An aspartate on an exposed loop marked one edge of this site, beside a leucine-rich helix and a short strand. The target was 2-amino-4-hydroxy-6-hydroxymethyldihydropteridine diphosphokinase from Thermicanus, and the binder was a nanobody. All structures and binding effects here were model predictions, so experiments might show something different.

Target sequence: MDEAGEKVYISFGSNQGDRLGCLGKGLLLLNLHREISISRISSVYETDPVGYLEQPLFYNMVAEARTTLSPQALLSFLLEVERKLGRVRIMKNGPRTLDLDLLLYGDRLIREENLFVPHPRLHERAFVIVPLWELEPTLLLPHLGKSVDEIKNEIGEAGVRRVPLL

Starting nanobody: QVQLVETGGGLVQPGGSLRLSCAASGFNFRDLEIGWARQVPGKGLEWVSYISTGGSTDYQDSVKGRFTISRDNAKSTVYLQMNSLKPEDTAVYYCATPTINPRTRRVKTSWGQGTQVTVSS

Structure prediction before any mutation:
């Protein structure tokens, strides 16, 4: 049932094509899984790309969900959804139709081959921190012992803008 | 609350066609994005097709070129035209739509009751 399982947070991003439609399709596909129940989503934010700056602007959001999947099974499913929705043949490592990242899995620290939760650099990324702050400002990040609110105050909101009515 | 009702399922021979309808009510239809999923016997639920509010469409690889999703905003209905049907298309087909409460940010996915499609000789 919806109250069973671990509370998780998943980041959504898209900077290609119908960005909002890609986020919505991702949300629908996650909710189709029997062991995943999306409970809340943040507003959608338009964000400046980081790293490779010659990309279109992103739409980003964070979803709160409950799941009975293991962290590894959840990651595998997120990758499958990305593969089905996110293939753009313009260039390798370029713009993304849909990007799904597992941000938090309960209060666990997970460091395995190909699975780092929370991501070690999560606290440096305003495009994740700002939507997460909207949902749960008092949430403690287990790898840092700091709340999301504290991190947001440290890094600010540069390059992250709420999309009105979304 | 969004209400979704699927119709158009049935028994059809391989190579045949069916058109499924998903009628929506209880929400502004223009604001709904709607997907089709299917429950294949002995397997899990898998997505089939999707149409955005703006009319953008997408399809699972196994149905591309055979299935067409469309929307008629005046009738508050999404259609799935299924051509060249194969036995592996046998499933219960559901339409679904996520909606969000703008005040609480809670997400609710509304599902139809499903319609059976059986492709058999």

Numbering runs sequentially along each chain, without an antibody scheme. Each candidate was made from and compared with the best design so far, called the reference. Initially that was the starting nanobody, which could not be placed reliably on the target.

## Candidate 1: G54->S

Binder G54, in CDR2, had no dependable contacts in the unsettled starting complex. Carrying G54->S, the binder was predicted to bind about like the reference, which was kept. The new hydroxyl formed a hydrogen bond to target D18, but that alone brought no clear gain.

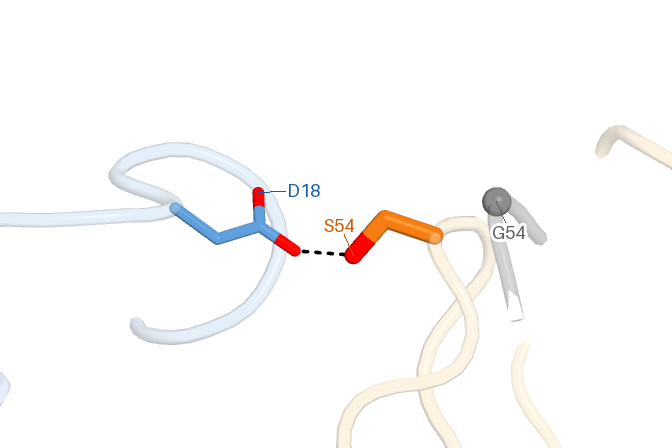
G54->S beside target D18, with the old side chain in gray, the new one in orange and target residues in blue. Only one of the repeated predictions is pictured each time, with dashes for its possible hydrogen bonds; a bond that most other predictions lack is treated as absent in the text.

## Candidate 2: R105->W and R106->L

Two CDR3 arginines, neither with known partners, became tryptophan and leucine. Of the two designs, the reference was the better predicted binder. The variant's placement was uncertain too, so contacts could not explain the loss, and neither mutation could be singled out.

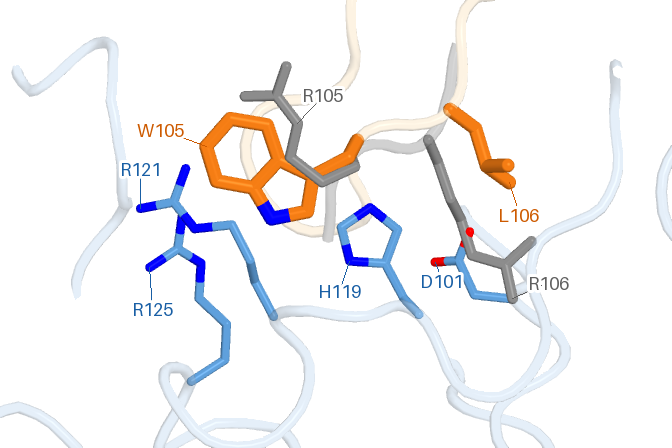
R105->W and R106->L near target D101, H119, R121 and R125, with the old binder laid onto the new pose.

## Candidate 3: R105->L and R106->N

The same unplaced arginines became leucine and asparagine. This variant probably bound less strongly, according to the prediction, and was dropped. No trustworthy arrangement emerged. Both double mutants removed two positive charges, which may have mattered.

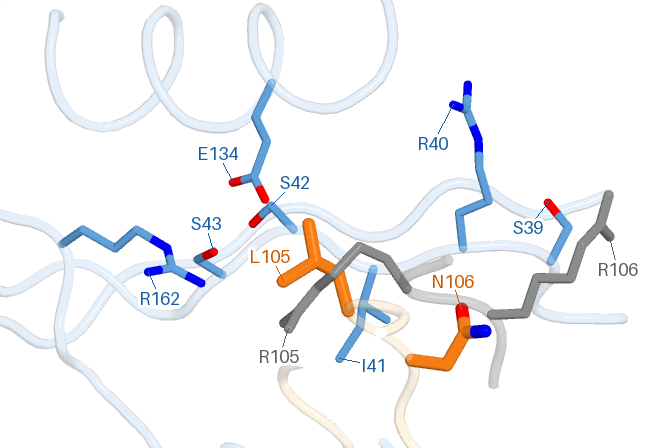
R105->L and R106->N near target S39 to S43, E134 and R162.

## Candidate 4: T97->M and R105->F

CDR3 residues T97 and R105, both without established contacts, took hydrophobic side chains. Following these mutations, the target was expected to be bound worse than by the reference. The complex stayed unresolved, leaving the cause open, although every candidate lacking R105 had so far lost ground.

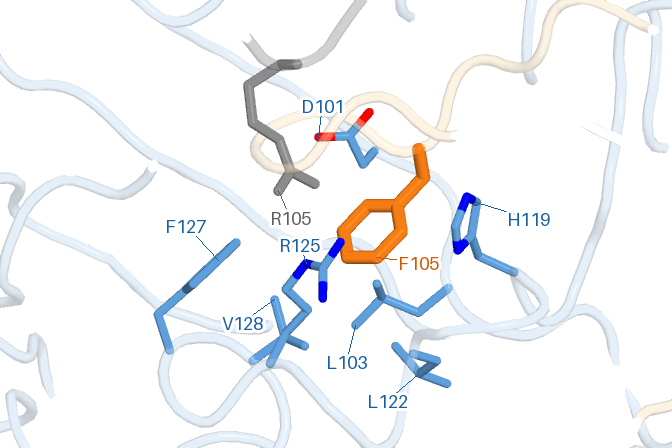
R105->F near target D101, H119, R125 and F127, with the old binder laid onto the new pose.

## Candidate 5: R103->E

This mutation reversed the charge of another CDR3 arginine whose surroundings were undefined. With R103->E, the binder was modelled to bind much like the reference, and the mutation was not retained. The glutamate made no consistent contact with the target, suggesting that this position faced solvent.

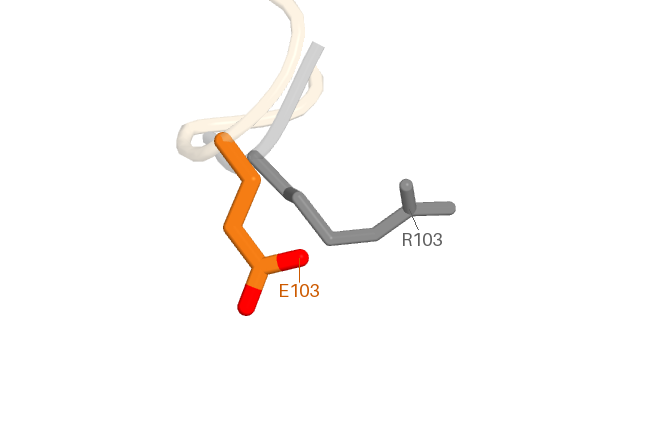
R103->E, with no target residue close enough to be drawn.

## Candidate 6: I100->R

Binder I100, a branched hydrophobic residue in CDR3, had no assignable partner yet. Between the reference and the I100->R variant, the prediction favored the reference. The arginine could not be located with any certainty, so there was no structural explanation.

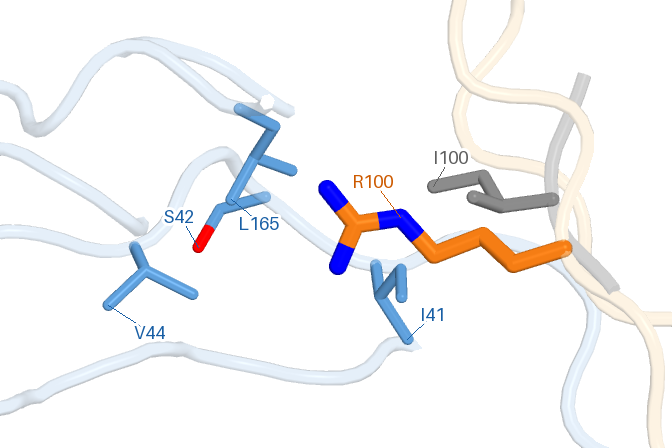
I100->R near target I41, S42, V44 and L165.

## Candidate 7: V107->G and T109->P

Late in CDR3, where contacts were also unknown, V107 lost its side chain and T109 became proline. The variant was predicted to bind less strongly and was set aside. Its position remained doubtful. Glycine loosens a backbone, while proline restricts it and removes an amide hydrogen, so either could have disturbed the loop.

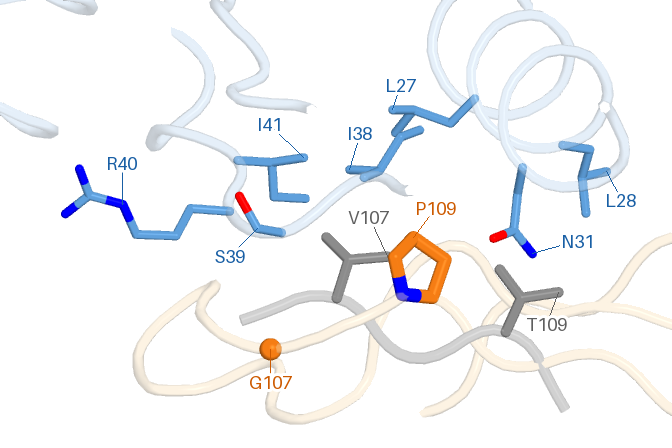
V107->G and T109->P near target L27, L28, N31 and I38 to I41.

## Candidate 8: A96->M

Binder A96, at the base of CDR3, offered only a methyl group and had no reliable contacts. Following A96->M, the target was predicted to be bound better, and this design became the reference. The methionine rested against target L28. Its long, flexible side chain plausibly reached a hydrophobic patch that alanine could not, and the complex now had a defined arrangement.

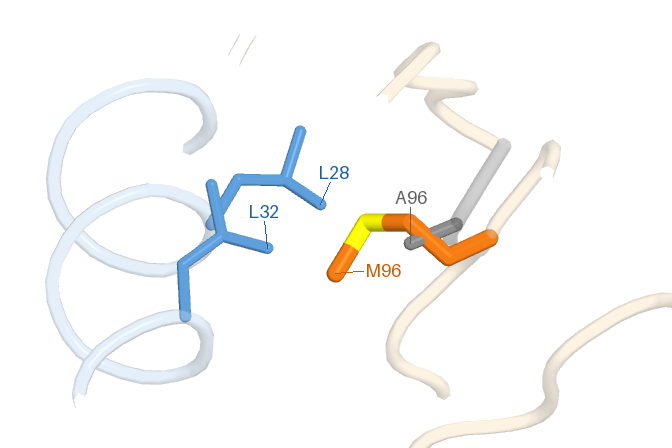
A96->M beside target L28 and L32.

## Candidate 9: P98->L

In the new reference, CDR3 residue P98 lay against target L27 and L28. Carrying P98->L as well as M96, the binder had better predicted binding and took over as the reference. The leucine touched L27 but no longer L28, so the contacts alone did not explain the gain. A closer hydrophobic fit or a less constrained backbone might have been responsible.

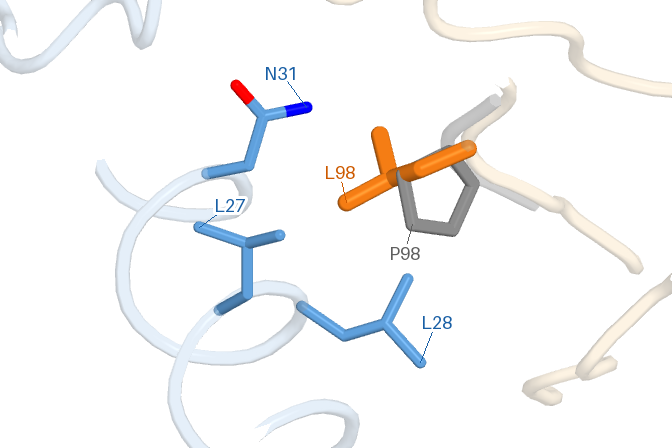
P98->L beside target L27, L28 and N31.

## Candidate 10: R106->E

Binder R106 only grazed target S39 and R40. Neither the reference nor the R106->E variant was clearly the better binder in the prediction, so arginine stayed. The glutamate brushed the same residues just as lightly, without forming a salt bridge to R40. The position seemed too peripheral for its charge to matter.

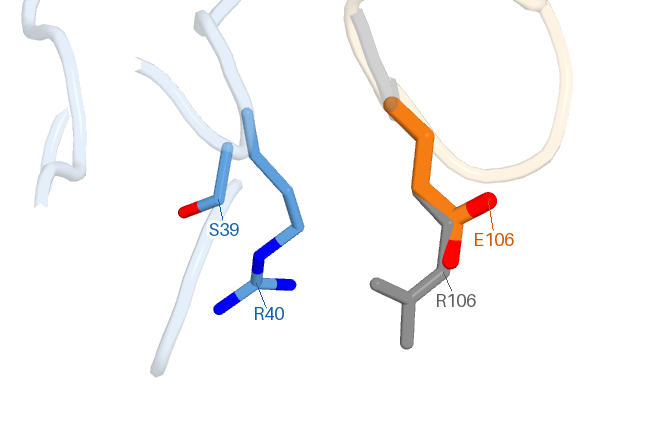
R106->E beside target S39 and R40.

## Candidate 11: V107->Y

Binder V107 nestled against the target strand from I38 to I41, and its backbone was hydrogen bonded to that of S39. The V107->Y variant was predicted to bind far less strongly and was discarded. It no longer had a credible placement. Valine suits extended backbones and tight spaces, and the bulky ring probably pushed the two chains apart.

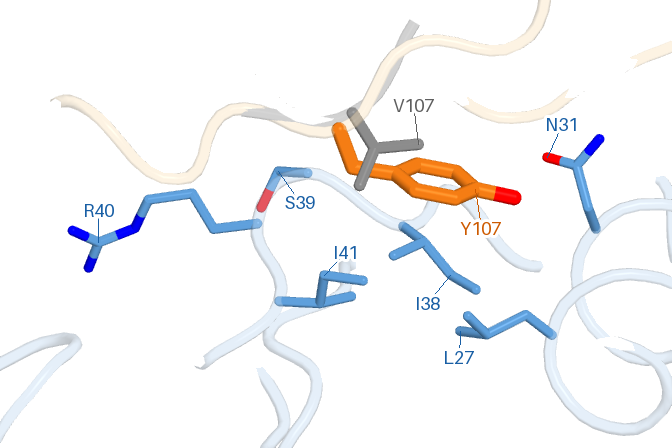
V107->Y near target L27, N31 and I38 to I41.

## Candidate 12: I100->G

Binder I100 now sat against target I41. Following I100->G, the target was expected to be bound worse, and the reference stood. Glycine made no lasting contact. Together with the earlier arginine result, this suggested that the position needed a hydrophobic side chain to cover I41.

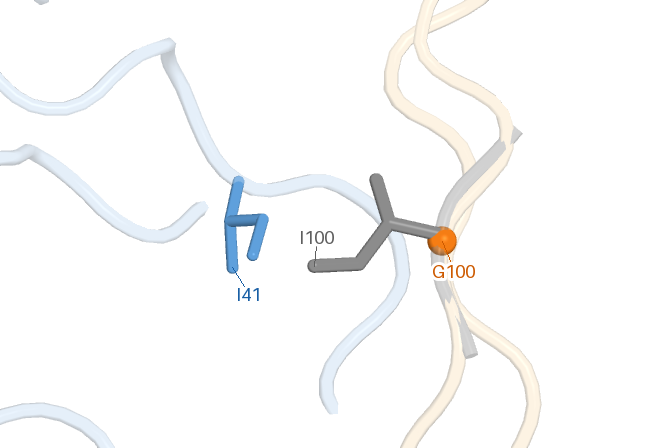
I100->G beside target I41.

## Candidate 13: R105->E

Binder R105 paired its backbone with that of target I41 and hydrogen bonded to the backbones of I41, S42 and L166. It also formed a salt bridge with target E134 and leaned on L135. Carrying R105->E, the binder was predicted to bind far worse, and the reference remained. The complex lost its defined arrangement. Glutamate could not replace arginine's hydrogen bond donors and was probably repelled by E134.

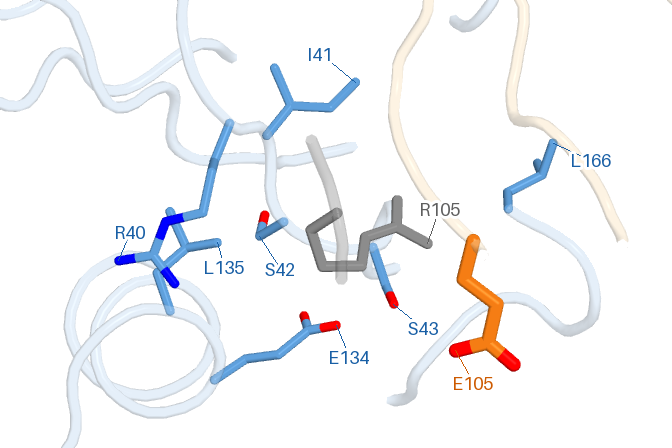
R105->E near target I41, S42, E134, L135 and L166, with the variant laid onto the earlier design's pose.

## Candidate 14: R105->L

Here a neutral side chain replaced the arginine that linked target I41, S42, E134, L135 and L166. Of the two designs, the reference was again the better predicted binder, by a smaller margin than with glutamate. Leucine kept the backbone pairing with I41 and contacted E134 and L135, but the salt bridge and other hydrogen bonds disappeared. Hydrophobic bulk apparently replaced only part of arginine's role, consistent with the earlier double mutants.

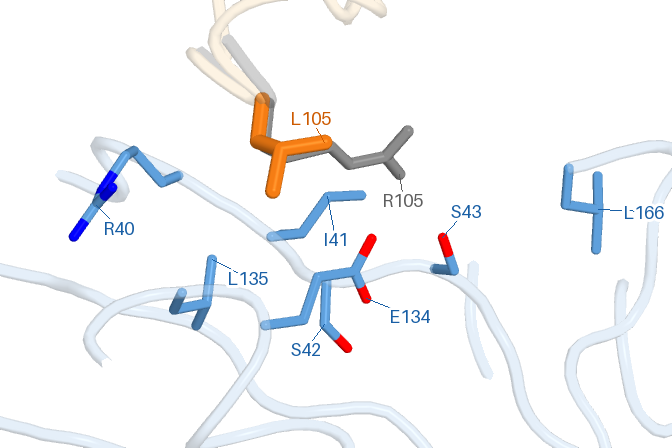
R105->L near target I41, S42, E134, L135 and L166.

## Candidate 15: E33->L and G54->S

Binder E33, in CDR1, only skimmed target L20 and G24, while G54 had no persistent partner. The double mutant was predicted to bind far more strongly and became the reference, with both mutations carried forward.

L33 settled against target G24, and S54 hydrogen bonded to target D18. A glycine leaves the helix surface open, and covering it with leucine probably cost less than burying a carboxylate. G54->S alone had been neutral, but in the starting design, so the credit here could not be divided.

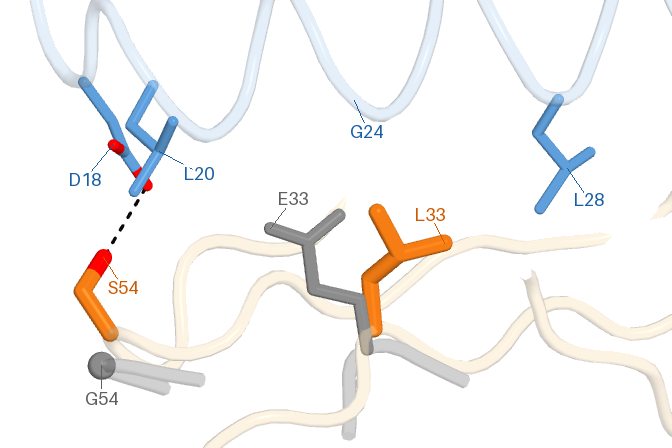
E33->L and G54->S beside target D18, L20, G24 and L28.

## Candidate 16: S52->R

Binder S52, in CDR2, also hydrogen bonded to target D18. Following S52->R, the target was predicted to be bound far worse, and the mutation was rejected. The arginine gained a salt bridge with D18 and touched target G21. However, binder Y50 lost its packing against target G21 and G24, and S54 lost its bond to D18. The long side chain seemed to have displaced its neighbors, costing more than the charge pair returned.

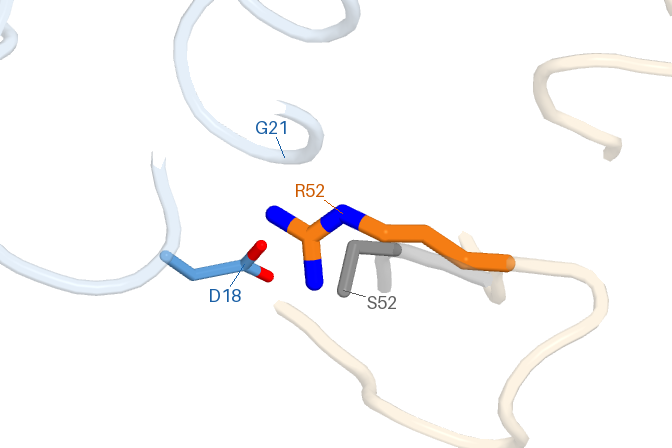
S52->R beside target D18 and G21.

## What the predictions favored

The best design was candidate 15, combining E33->L, G54->S, A96->M and P98->L. It had a confidently modelled interface and far better predicted binding than the start.

Final nanobody: QVQLVETGGGLVQPGGSLRLSCAASGFNFRDLLIGWARQVPGKGLEWVSYISTSGSTDYQDSVKGRFTISRDNAKSTVYLQMNSLKPEDTAVYYCMTLTINPRTRRVKTSWGQGTQVTVSS

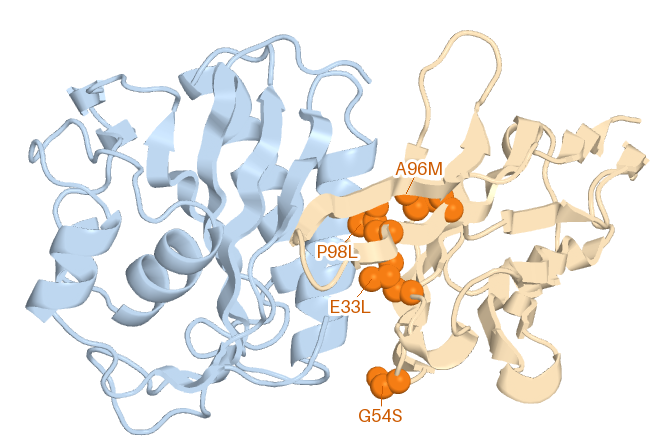
The final complex, with the target in pale blue, the binder in pale orange and the side chains that differ from the start as orange spheres.

Along the target helix, the predictions favored hydrophobic cover, with binder L33 over G24, M96 on L28 and L98 on L27. Binder Y50 spanned target G21, G24, K25 and L28, while framework W47 and W111 met target L32. Binder D58 paired with target K25, and T109 hydrogen bonded to target N31. These last five binder positions were never varied alone, so their importance was inferred from the structure.

At target D18, the favored design used small hydrogen bond donors, the binder's S52, S54 and S56. Along the target strand, it needed a hydrophobic residue at 100, a compact valine at 107 and arginine at 105, which reached both backbone groups and target E134. Binder positions 103 and 106 tolerated charge reversal.

The changes to avoid, by these predictions, were replacing R105, especially with an acid, removing the hydrophobic side chain at 100, and forcing bulky residues into 107 or 52, even to gain a salt bridge.